User: The target is an NAD-dependent epimerase/dehydratase family protein: MSQTAVVVGATGVVGRALVDRLSRHPNIDQIRTLTRRPAPHPSAKVDNRVIDFDHLSQYGELMRGDLLFSCLGTTKKQAGSIQAQRKVDVTYQWRIAELAAEQGVGHYLLVSASGADAHSRSPYLKMKGELEQRVQSLPFNRISLFQPSLLLGQRSDFRPGETLAALVMPLLCRLPGLRRYRPILGDQVAAKMVAVSQSPGHPIETFRLDALFDIEEHR

The starting design is a 90-residue minibinder: SEPSREELREVFIIVFRAAMERARRGELDLDEFLNAFEDFLDIYGDVDFEEEGLDASDMTPEELFDLADDNLGSELLAILVMYLMYKLAQ

Predicted starting complex, target first:
């Protein structure tokens, strides 16, 4: 089986790891990354296309494929304002999803966040929740929403020391409910997204990664 | 079950005091720890410390928790506490 994956946010924490994993997957024949600036990748499967995100309608043909992985995100500081952040995190992603659905993409996979809620007082979680709601109105055959806890910026050689054992572990024993908020690597999120894209599932699914992605313990 | 606000406050204060004690012994860079806190609130809570004229090094752990609680919902507050525990353990 030969699939084309479309990826937005390919240079981000999750997206970088995702493109690497897709490039090694036998079912993935082509990976089209859509970026604001050139982002070459060594794999021959990767077709990087630089686009103008403010004029997406002219790029409809580039949204064609089997899978759309939506991993865009920015911060208020990087974008310059909340309005500019919302444009990236909500407007661009929704418009790309809309165009992809029009082009026949069957499966939409979105990096959201734990606690995403369109009514949240947190602008970050509000934007995530609003996007989750809006994309569910699109006629994809399958929508997969991934709600990771805090993302670590890159692979970590984290070695828990005596501080973790002496101080942190007793605190986790007092408040076991905190375990679901453990930070997670972008690569771990990417691994789950690829696995879901290659497995059967329900038309709409939400994956709380702390609930479905236990690094060292079962649920 | 989900931690209560009061449970999160207790753990937050313990974590911050532990970080300050380790920094006093030269075992942790307190400026980096405080920057992690400030960056989190900037990103997730829409608090820009420079624009607001705030400096985390001038605030007590109790004041820092109140600032976080005022600007984050319970989910993000729990995530912050867990993130700071991760930073403490590094």
């Amino acid at each position: 089986m030969s699939q084309t994956a479309v990826v937005v946010g390919a240079t981000g924490v999750v997206g970088r790891a995702l493109v690497d994993r897709l490039s090694r997957h036998p079912n993935i024949d082509q990976i089209r990354t859509l970026t604001r600036r050139p982002a070459p990748h060594p794999s021959a499967k990767v077709d990087n296309r630089v686009i103008d995100f403010d004029h997406l309608s002219q790029y409809g043909e580039l949204m064609r494929g089997d899978l759309l992985f939506s991993c865009l995100g920015t911060t208020k500081k990087q974008a310059g304002s909340i309005q500019a952040q919302r444009k990236v995190d909500v407007t661009y992603q929704w418009r790309i999803a809309e165009l992809a659905a029009e082009q026949g993409v069957g499966h939409y996979l979105l990096v959201s966040a734990s606690g995403a809620d369109a009514h949240s007082r947190s602008p970050y979680l509000k934007m995530k929740g609003e996007l989750e709601q809006r994309v569910q109105s699109l006629p994809f055959n399958r929508i997969s929403l991934f709600q990771p806890s805090l993302l670590l910026g890159q692979r970590s050689d984290f070695r828990p020391g005596e501080t973790l054992a002496a101080l942190v572990m007793p605190l986790l024993c007092r408040l076991p409910g905190l375990r679901r908020y453990r930070p997670i690597l972008g690569d771990q999120v990417a691994a789950k997204m690829v696995a879901v894209s290659q497995s059967p599932g329900h038309p709409i699914e939400t994956f709380r990664l702390d609930a479905l992605f236990d690094i060292e313990e079962h649920r | 079950s989900e931690p209560s606000r009061e449970e999160l406050r207790e753990v937050f204060i313990i974590v911050f005091r532990a970080a300050m004690e380790r920094a006093r012994r030269g075992e942790l860079d307190l400026d980096e720890f405080l920057n992690a806190f400030e960056d989190f609130l900037d990103i997730y809570g829409d608090v820009d410390f420079e624009e607001e004229g705030l400096d985390a090094s001038d605030m007590t752990p109790e004041e820092l928790f109140d600032l976080a609680d005022d600007n984050l919902g319970s989910e993000l507050l729990a995530i912050l506490v867990m993130y700071l525990m991760y930073k403490l353990a590094q």

Where do they meet?

Reply: The binder's first and fourth helices cover a hydrophobic patch that includes target Leu171, Leu172 and Leu175. The fourth also lies against target Tyr181, while the second reaches target Thr75 and Tyr124. All structures and outcomes here are computed predictions, untested by experiment. Each candidate is compared with the reference, the best design so far, which is initially the starting design.

User: In the binder's second helix, Tyr44 touches target Tyr124 and Leu150, and its backbone hydrogen-bonds to target Ser122. Does Tyr44 to Val favour binding or disfavour it?

Reply: Neither, it seems from the prediction, so the reference stands. Valine loses target Leu150 but keeps the other interactions, and binder Tyr86 gains contact with target Arg182. The backbone bond needs no ring, which may explain the tolerance.

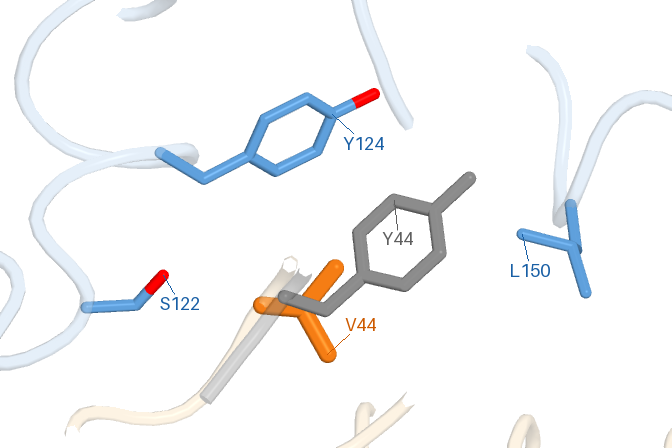
Tyr44 to Val, with the old side chain gray, the new one orange, and target Ser122, Tyr124 and Leu150 blue. The close-ups each come from a single predicted structure, whose polar contacts are dashed; some don't hold up in repeat predictions, and the text doesn't count them.

User: Glu75, in the binder's fourth helix, hydrogen-bonds to target Ser114, rests against Tyr181 and forms a salt bridge with Arg208. Is binding diminished in the Glu75 to Ala candidate?

Reply: No, predicted binding is about the same, and the reference keeps glutamate. Alanine only grazes target Tyr181, while binder Ala89 picks up target Phe158. The lost polar bonds may barely repay the cost of shedding water.

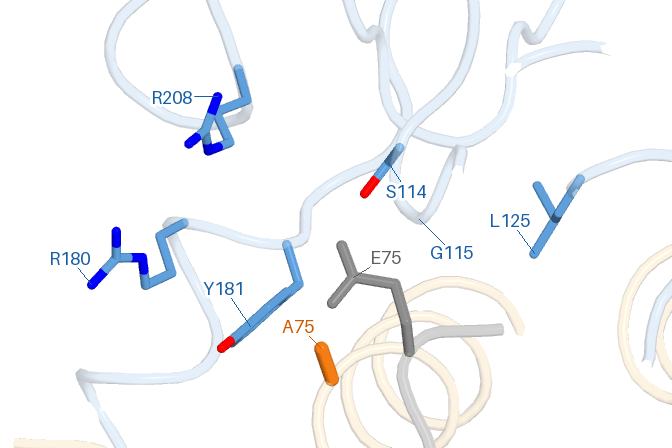
Glu75 to Ala, with target Ser114, Tyr181 and Arg208.

User: Binder Ile43, in the second helix, sits against target Thr75. Assess whether Ile43 to Gln damages binding.

Reply: It doesn't; predicted binding improves, and this candidate becomes the reference. Glutamine keeps that contact and adds a hydrogen bond to the backbone of target Lys76. An amide probably suits this polar edge better than a hydrocarbon does.

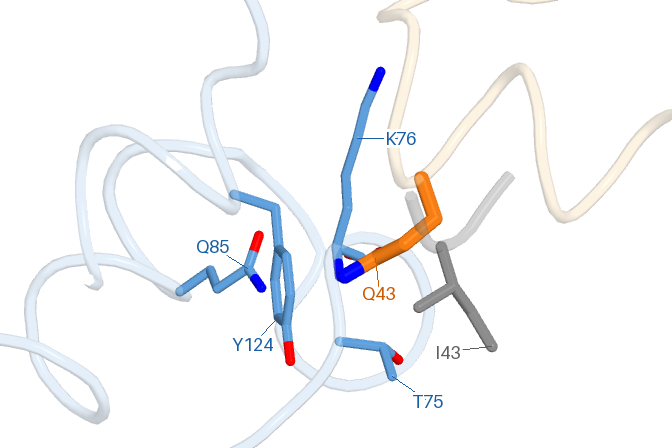
Ile43 to Gln, with target Thr75, Lys76 and Tyr124.

User: Binder Ile79, in the fourth helix, touches target Tyr181. Does Ile79 to Phe strengthen or weaken the complex?

Reply: It weakens the modelled complex, so isoleucine stays. Phenylalanine keeps target Tyr181 and also reaches Ser114, Ser149 and Leu209. More contact need not mean better fit, and the rigid ring may crowd this space.

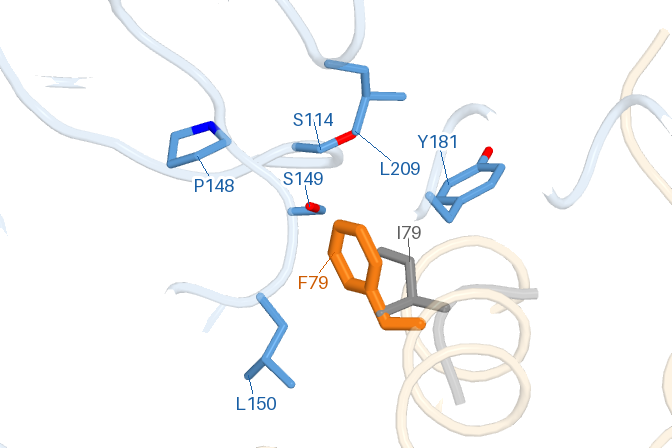
Ile79 to Phe, with target Ser114, Ser149, Tyr181 and Leu209.

User: One turn along, binder Tyr83 leans on target Leu150. Does Tyr83 to Leu favour binding or disfavour it?

Reply: Neither, by the prediction, and tyrosine remains. Leucine meets the same target residue, suggesting that nonpolar surface is enough here.

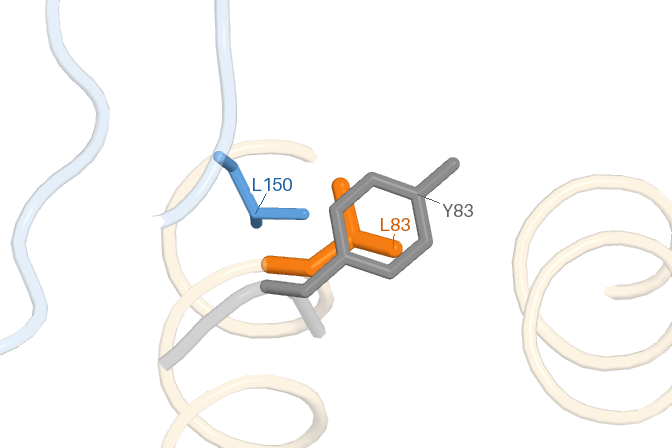
Tyr83 to Leu, with target Leu150.

User: Glu2, in the binder's opening loop, forms a salt bridge with target Arg180 and both touches and hydrogen-bonds to Tyr181. Is binding diminished by Glu2 to Asp?

Reply: No, it is predicted to hold level, leaving the reference unchanged. Aspartate preserves all these interactions, perhaps because the loop adjusts to the shorter acid.

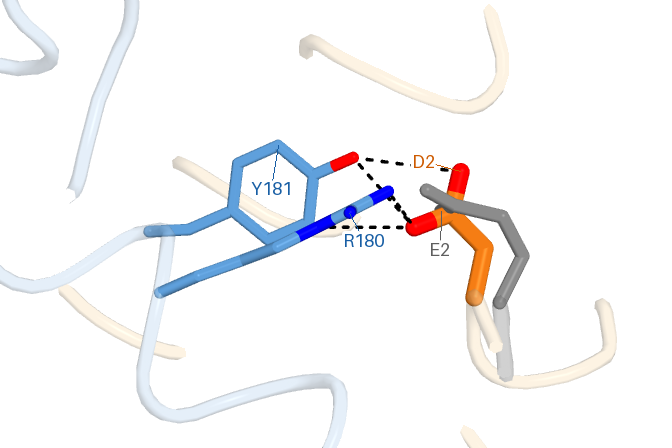
Glu2 to Asp, with target Arg180 and Tyr181.

User: Back at binder Ile79, which lies against target Tyr181, assess whether Ile79 to Tyr damages binding.

Reply: It does; predicted binding suffers, and the edit is dropped. Tyrosine hydrogen-bonds to the backbones of target Ser114 and Pro148 and touches Ser114, Ser149 and Tyr181. Binder Ser1 and Glu75 gain contacts too, but binder Tyr44 loses target Leu150. Since both aromatic replacements fare worse, bulk is the likely problem.

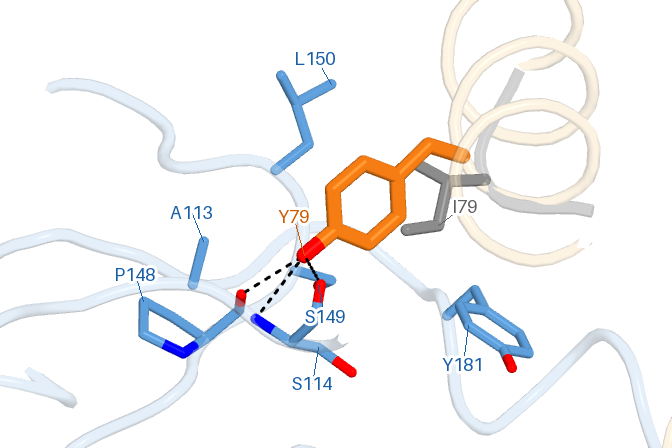
Ile79 to Tyr, with target Ser114, Pro148, Ser149 and Tyr181.

User: Arg22, in the binder's first helix, has no consistent target contact. Does Arg22 to Gln strengthen or weaken the complex?

Reply: It weakens it in the prediction, so arginine is retained. Glutamine merely brushes target Leu167, and the contacts don't explain the decline.

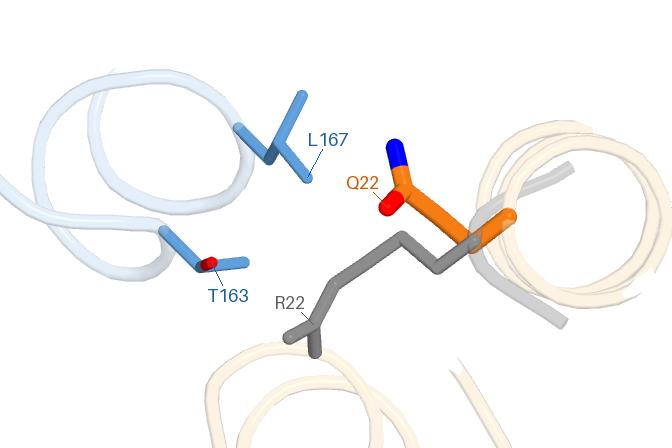
Arg22 to Gln, with target Thr163 and Leu167.

User: Binder Asp42, in the second helix, forms a salt bridge with target Lys76. Does Asp42 to Glu favour binding or disfavour it?

Reply: Neither, as modelled, and aspartate stays. Glutamate makes only glancing contact with that lysine. Binder Asp46 also pairs with it in the starting design, which may cushion the loss.

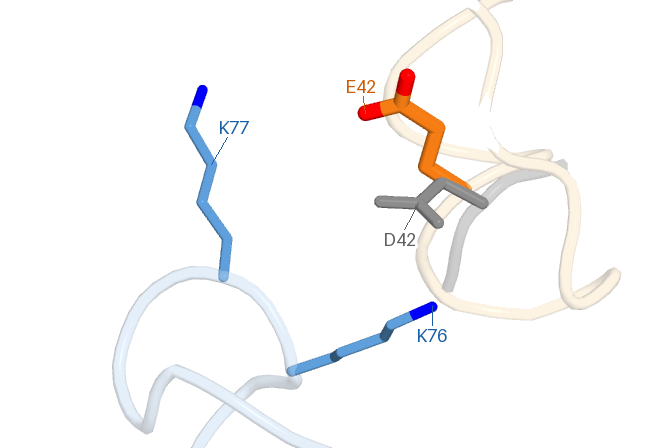
Asp42 to Glu, with target Lys76 and Lys77.

User: Binder Arg22 still lacks a regular partner on the target. Is binding diminished in the Arg22 to Phe candidate?

Reply: No, computed binding is much the same, and the reference holds. Phenylalanine settles against target Leu164, while binder Pro3 loses target Leu178. The gain and loss may offset each other.

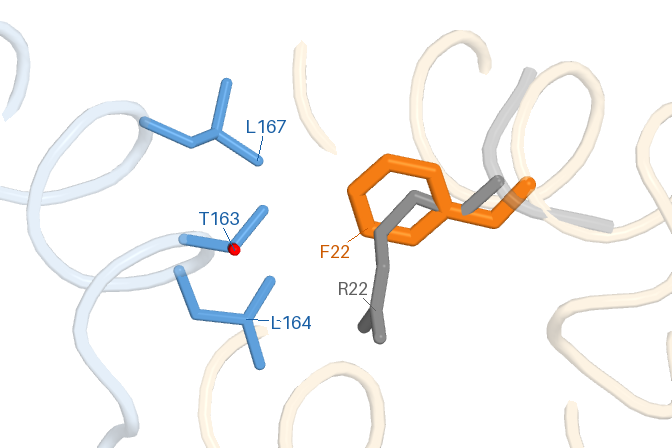
Arg22 to Phe, with target Thr163, Leu164 and Leu167.

User: Binder Leu76, in the fourth helix, contacts target Leu125. Assess whether Leu76 to Gln damages binding.

Reply: It doesn't; binding is expected to improve, and Gln76 joins Gln43 in the reference. The new glutamine still touches target Leu125, and binder Gln43 now meets target Tyr124. With target Ser114 and Ser122 nearby, an amide may match the surroundings better than leucine.

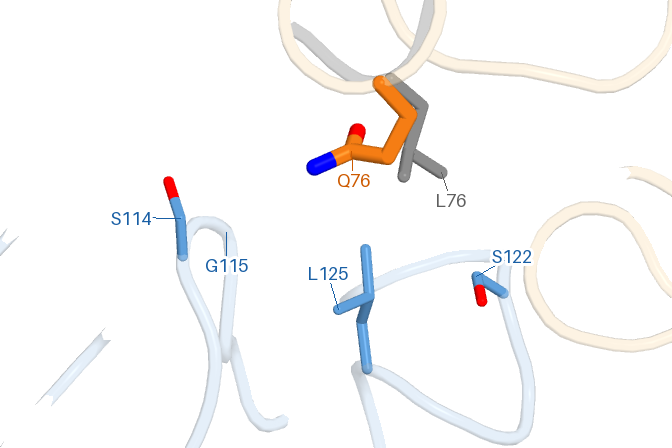
Leu76 to Gln, with target Ser114, Gly115, Ser122 and Leu125.

User: Binder Tyr83 continues to rest on target Leu150. Does Tyr83 to Phe strengthen or weaken the complex?

Reply: It does neither in the prediction and is not carried forward. Phenylalanine keeps the contact, as leucine does, so the hydroxyl appears dispensable.

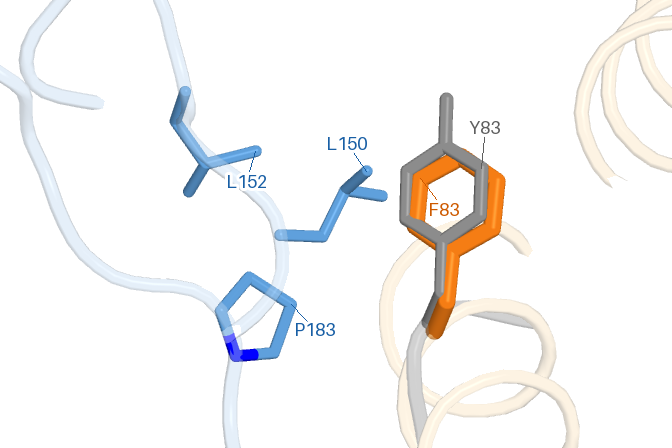
Tyr83 to Phe, with target Leu150, Leu152 and Pro183.

User: Asp58 lies in a binder loop without lasting target contact. Does Asp58 to Glu favour binding or disfavour it?

Reply: Neither, the prediction suggests, so the reference stands. Glutamate also stays clear of the target, and keeping the same charge away from the interface probably changes little.

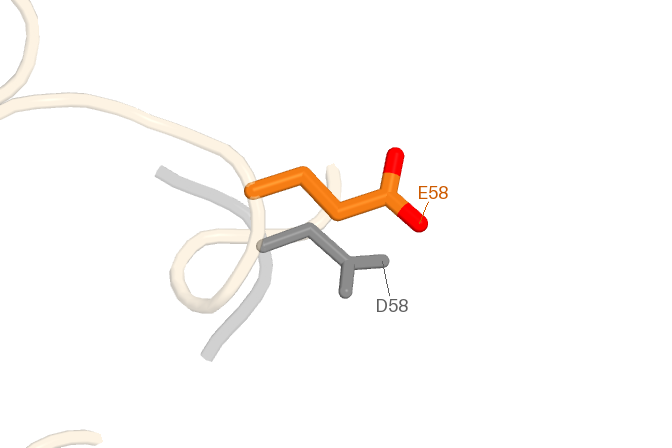
Asp58 to Glu, with no target residue close enough to draw.

User: Binder Tyr86, late in the fourth helix, touches target Leu152 and Pro183. Is binding diminished by Tyr86 to His?

Reply: No; predicted binding is enhanced, and His86 enters the reference. Histidine keeps both contacts, and binder Val81 now meets target Leu178. The smaller ring may let the helix seat better.

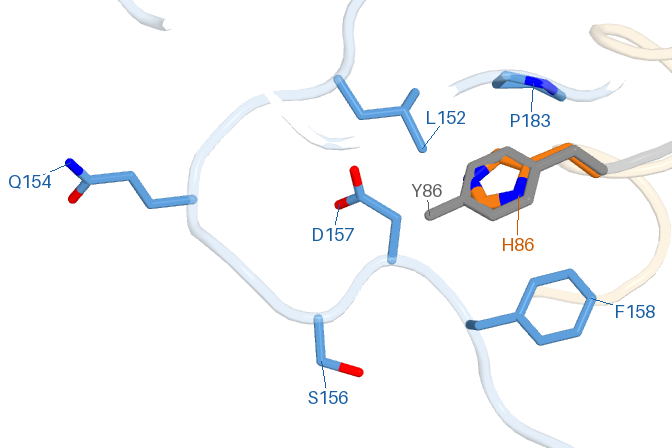
Tyr86 to His, with target Leu152, Phe158 and Pro183.

User: In this new reference, binder Asp58 remains out of contact. Assess whether Asp58 to Glu damages binding here.

Reply: It doesn't; modelled binding is stable, and aspartate again stays. Glutamate finds no target partner. Elsewhere, binder Gln90 gains a hydrogen bond to target Ser156, without evident benefit.

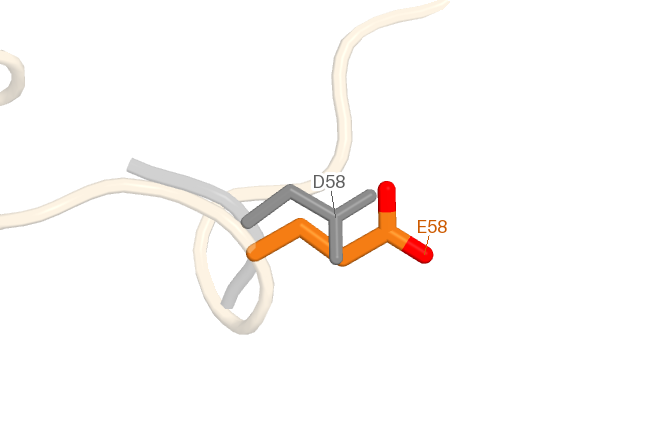
Asp58 to Glu, with no target residue near enough to show.

User: Binder Glu2 has its salt bridge to target Arg180 and hydrogen bond to Tyr181. Does Glu2 to Ile strengthen or weaken the complex?

Reply: It does neither, as computed, so glutamate remains. Isoleucine gives up both bonds but lies against target Tyr181, and binder Pro3 gains target Gly177. Nonpolar contact may compensate for the lost bonds.

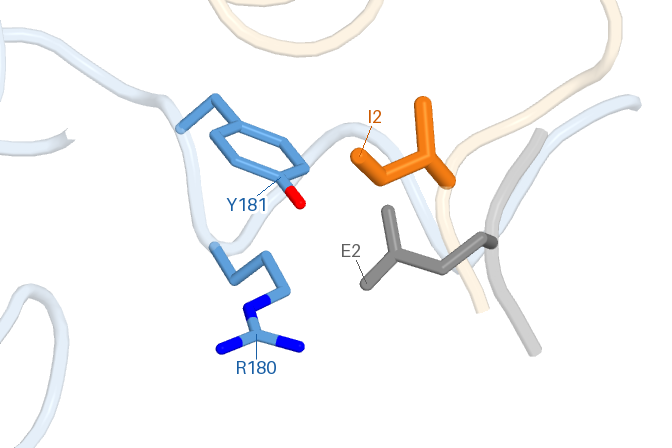
Glu2 to Ile, with target Arg180 and Tyr181.

User: Which design is best overall?

Reply: The one combining Ile43 to Gln, Leu76 to Gln and Tyr86 to His: SEPSREELREVFIIVFRAAMERARRGELDLDEFLNAFEDFLDQYGDVDFEEEGLDASDMTPEELFDLADDNLGSEQLAILVMYLMHKLAQ

It ranks far above the starting design, with a confidently predicted interface. In this complex, binder Gln76 hydrogen-bonds to the backbone of target Ser114. Binder Gln43 touches target Thr75 and Tyr124 but no longer shows its bond to Lys76, so that bond is an uncertain explanation for its benefit.

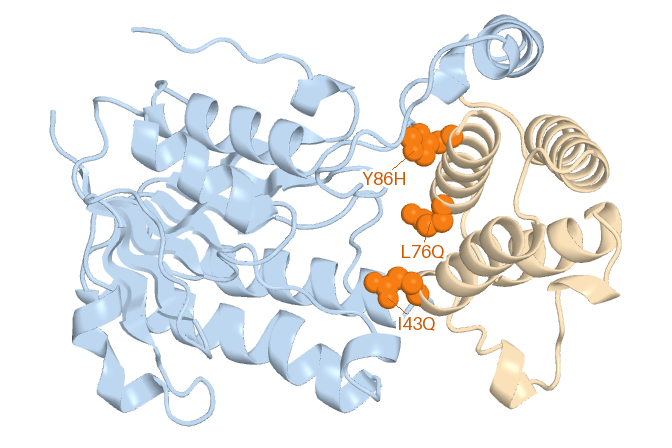
The whole final complex, with the target pale blue, the binder pale orange and side chains that differ from the start as orange spheres.

User: What does this target want from a binder?

Reply: The predictions favour a nonpolar centre with polar edges. Binder Val11, Ile14, Val81, Met82 and Met85 cover the target's leucine-rich patch, though no candidate tests them. Binder Ala78 and Ile79 meet target Tyr181. The preferred polar residues are glutamine at binder positions 43 and 76 and histidine at 86.

Binder position 83 accepts tyrosine, phenylalanine or leucine against target Leu150, and position 44 accepts tyrosine or valine. The salt bridges from binder Glu2, Asp42 and Glu75 each appear individually dispensable.

The predictions disfavour glutamine at binder position 22, for unclear reasons, and phenylalanine or tyrosine at 79, where the smaller isoleucine does better despite touching less of the target.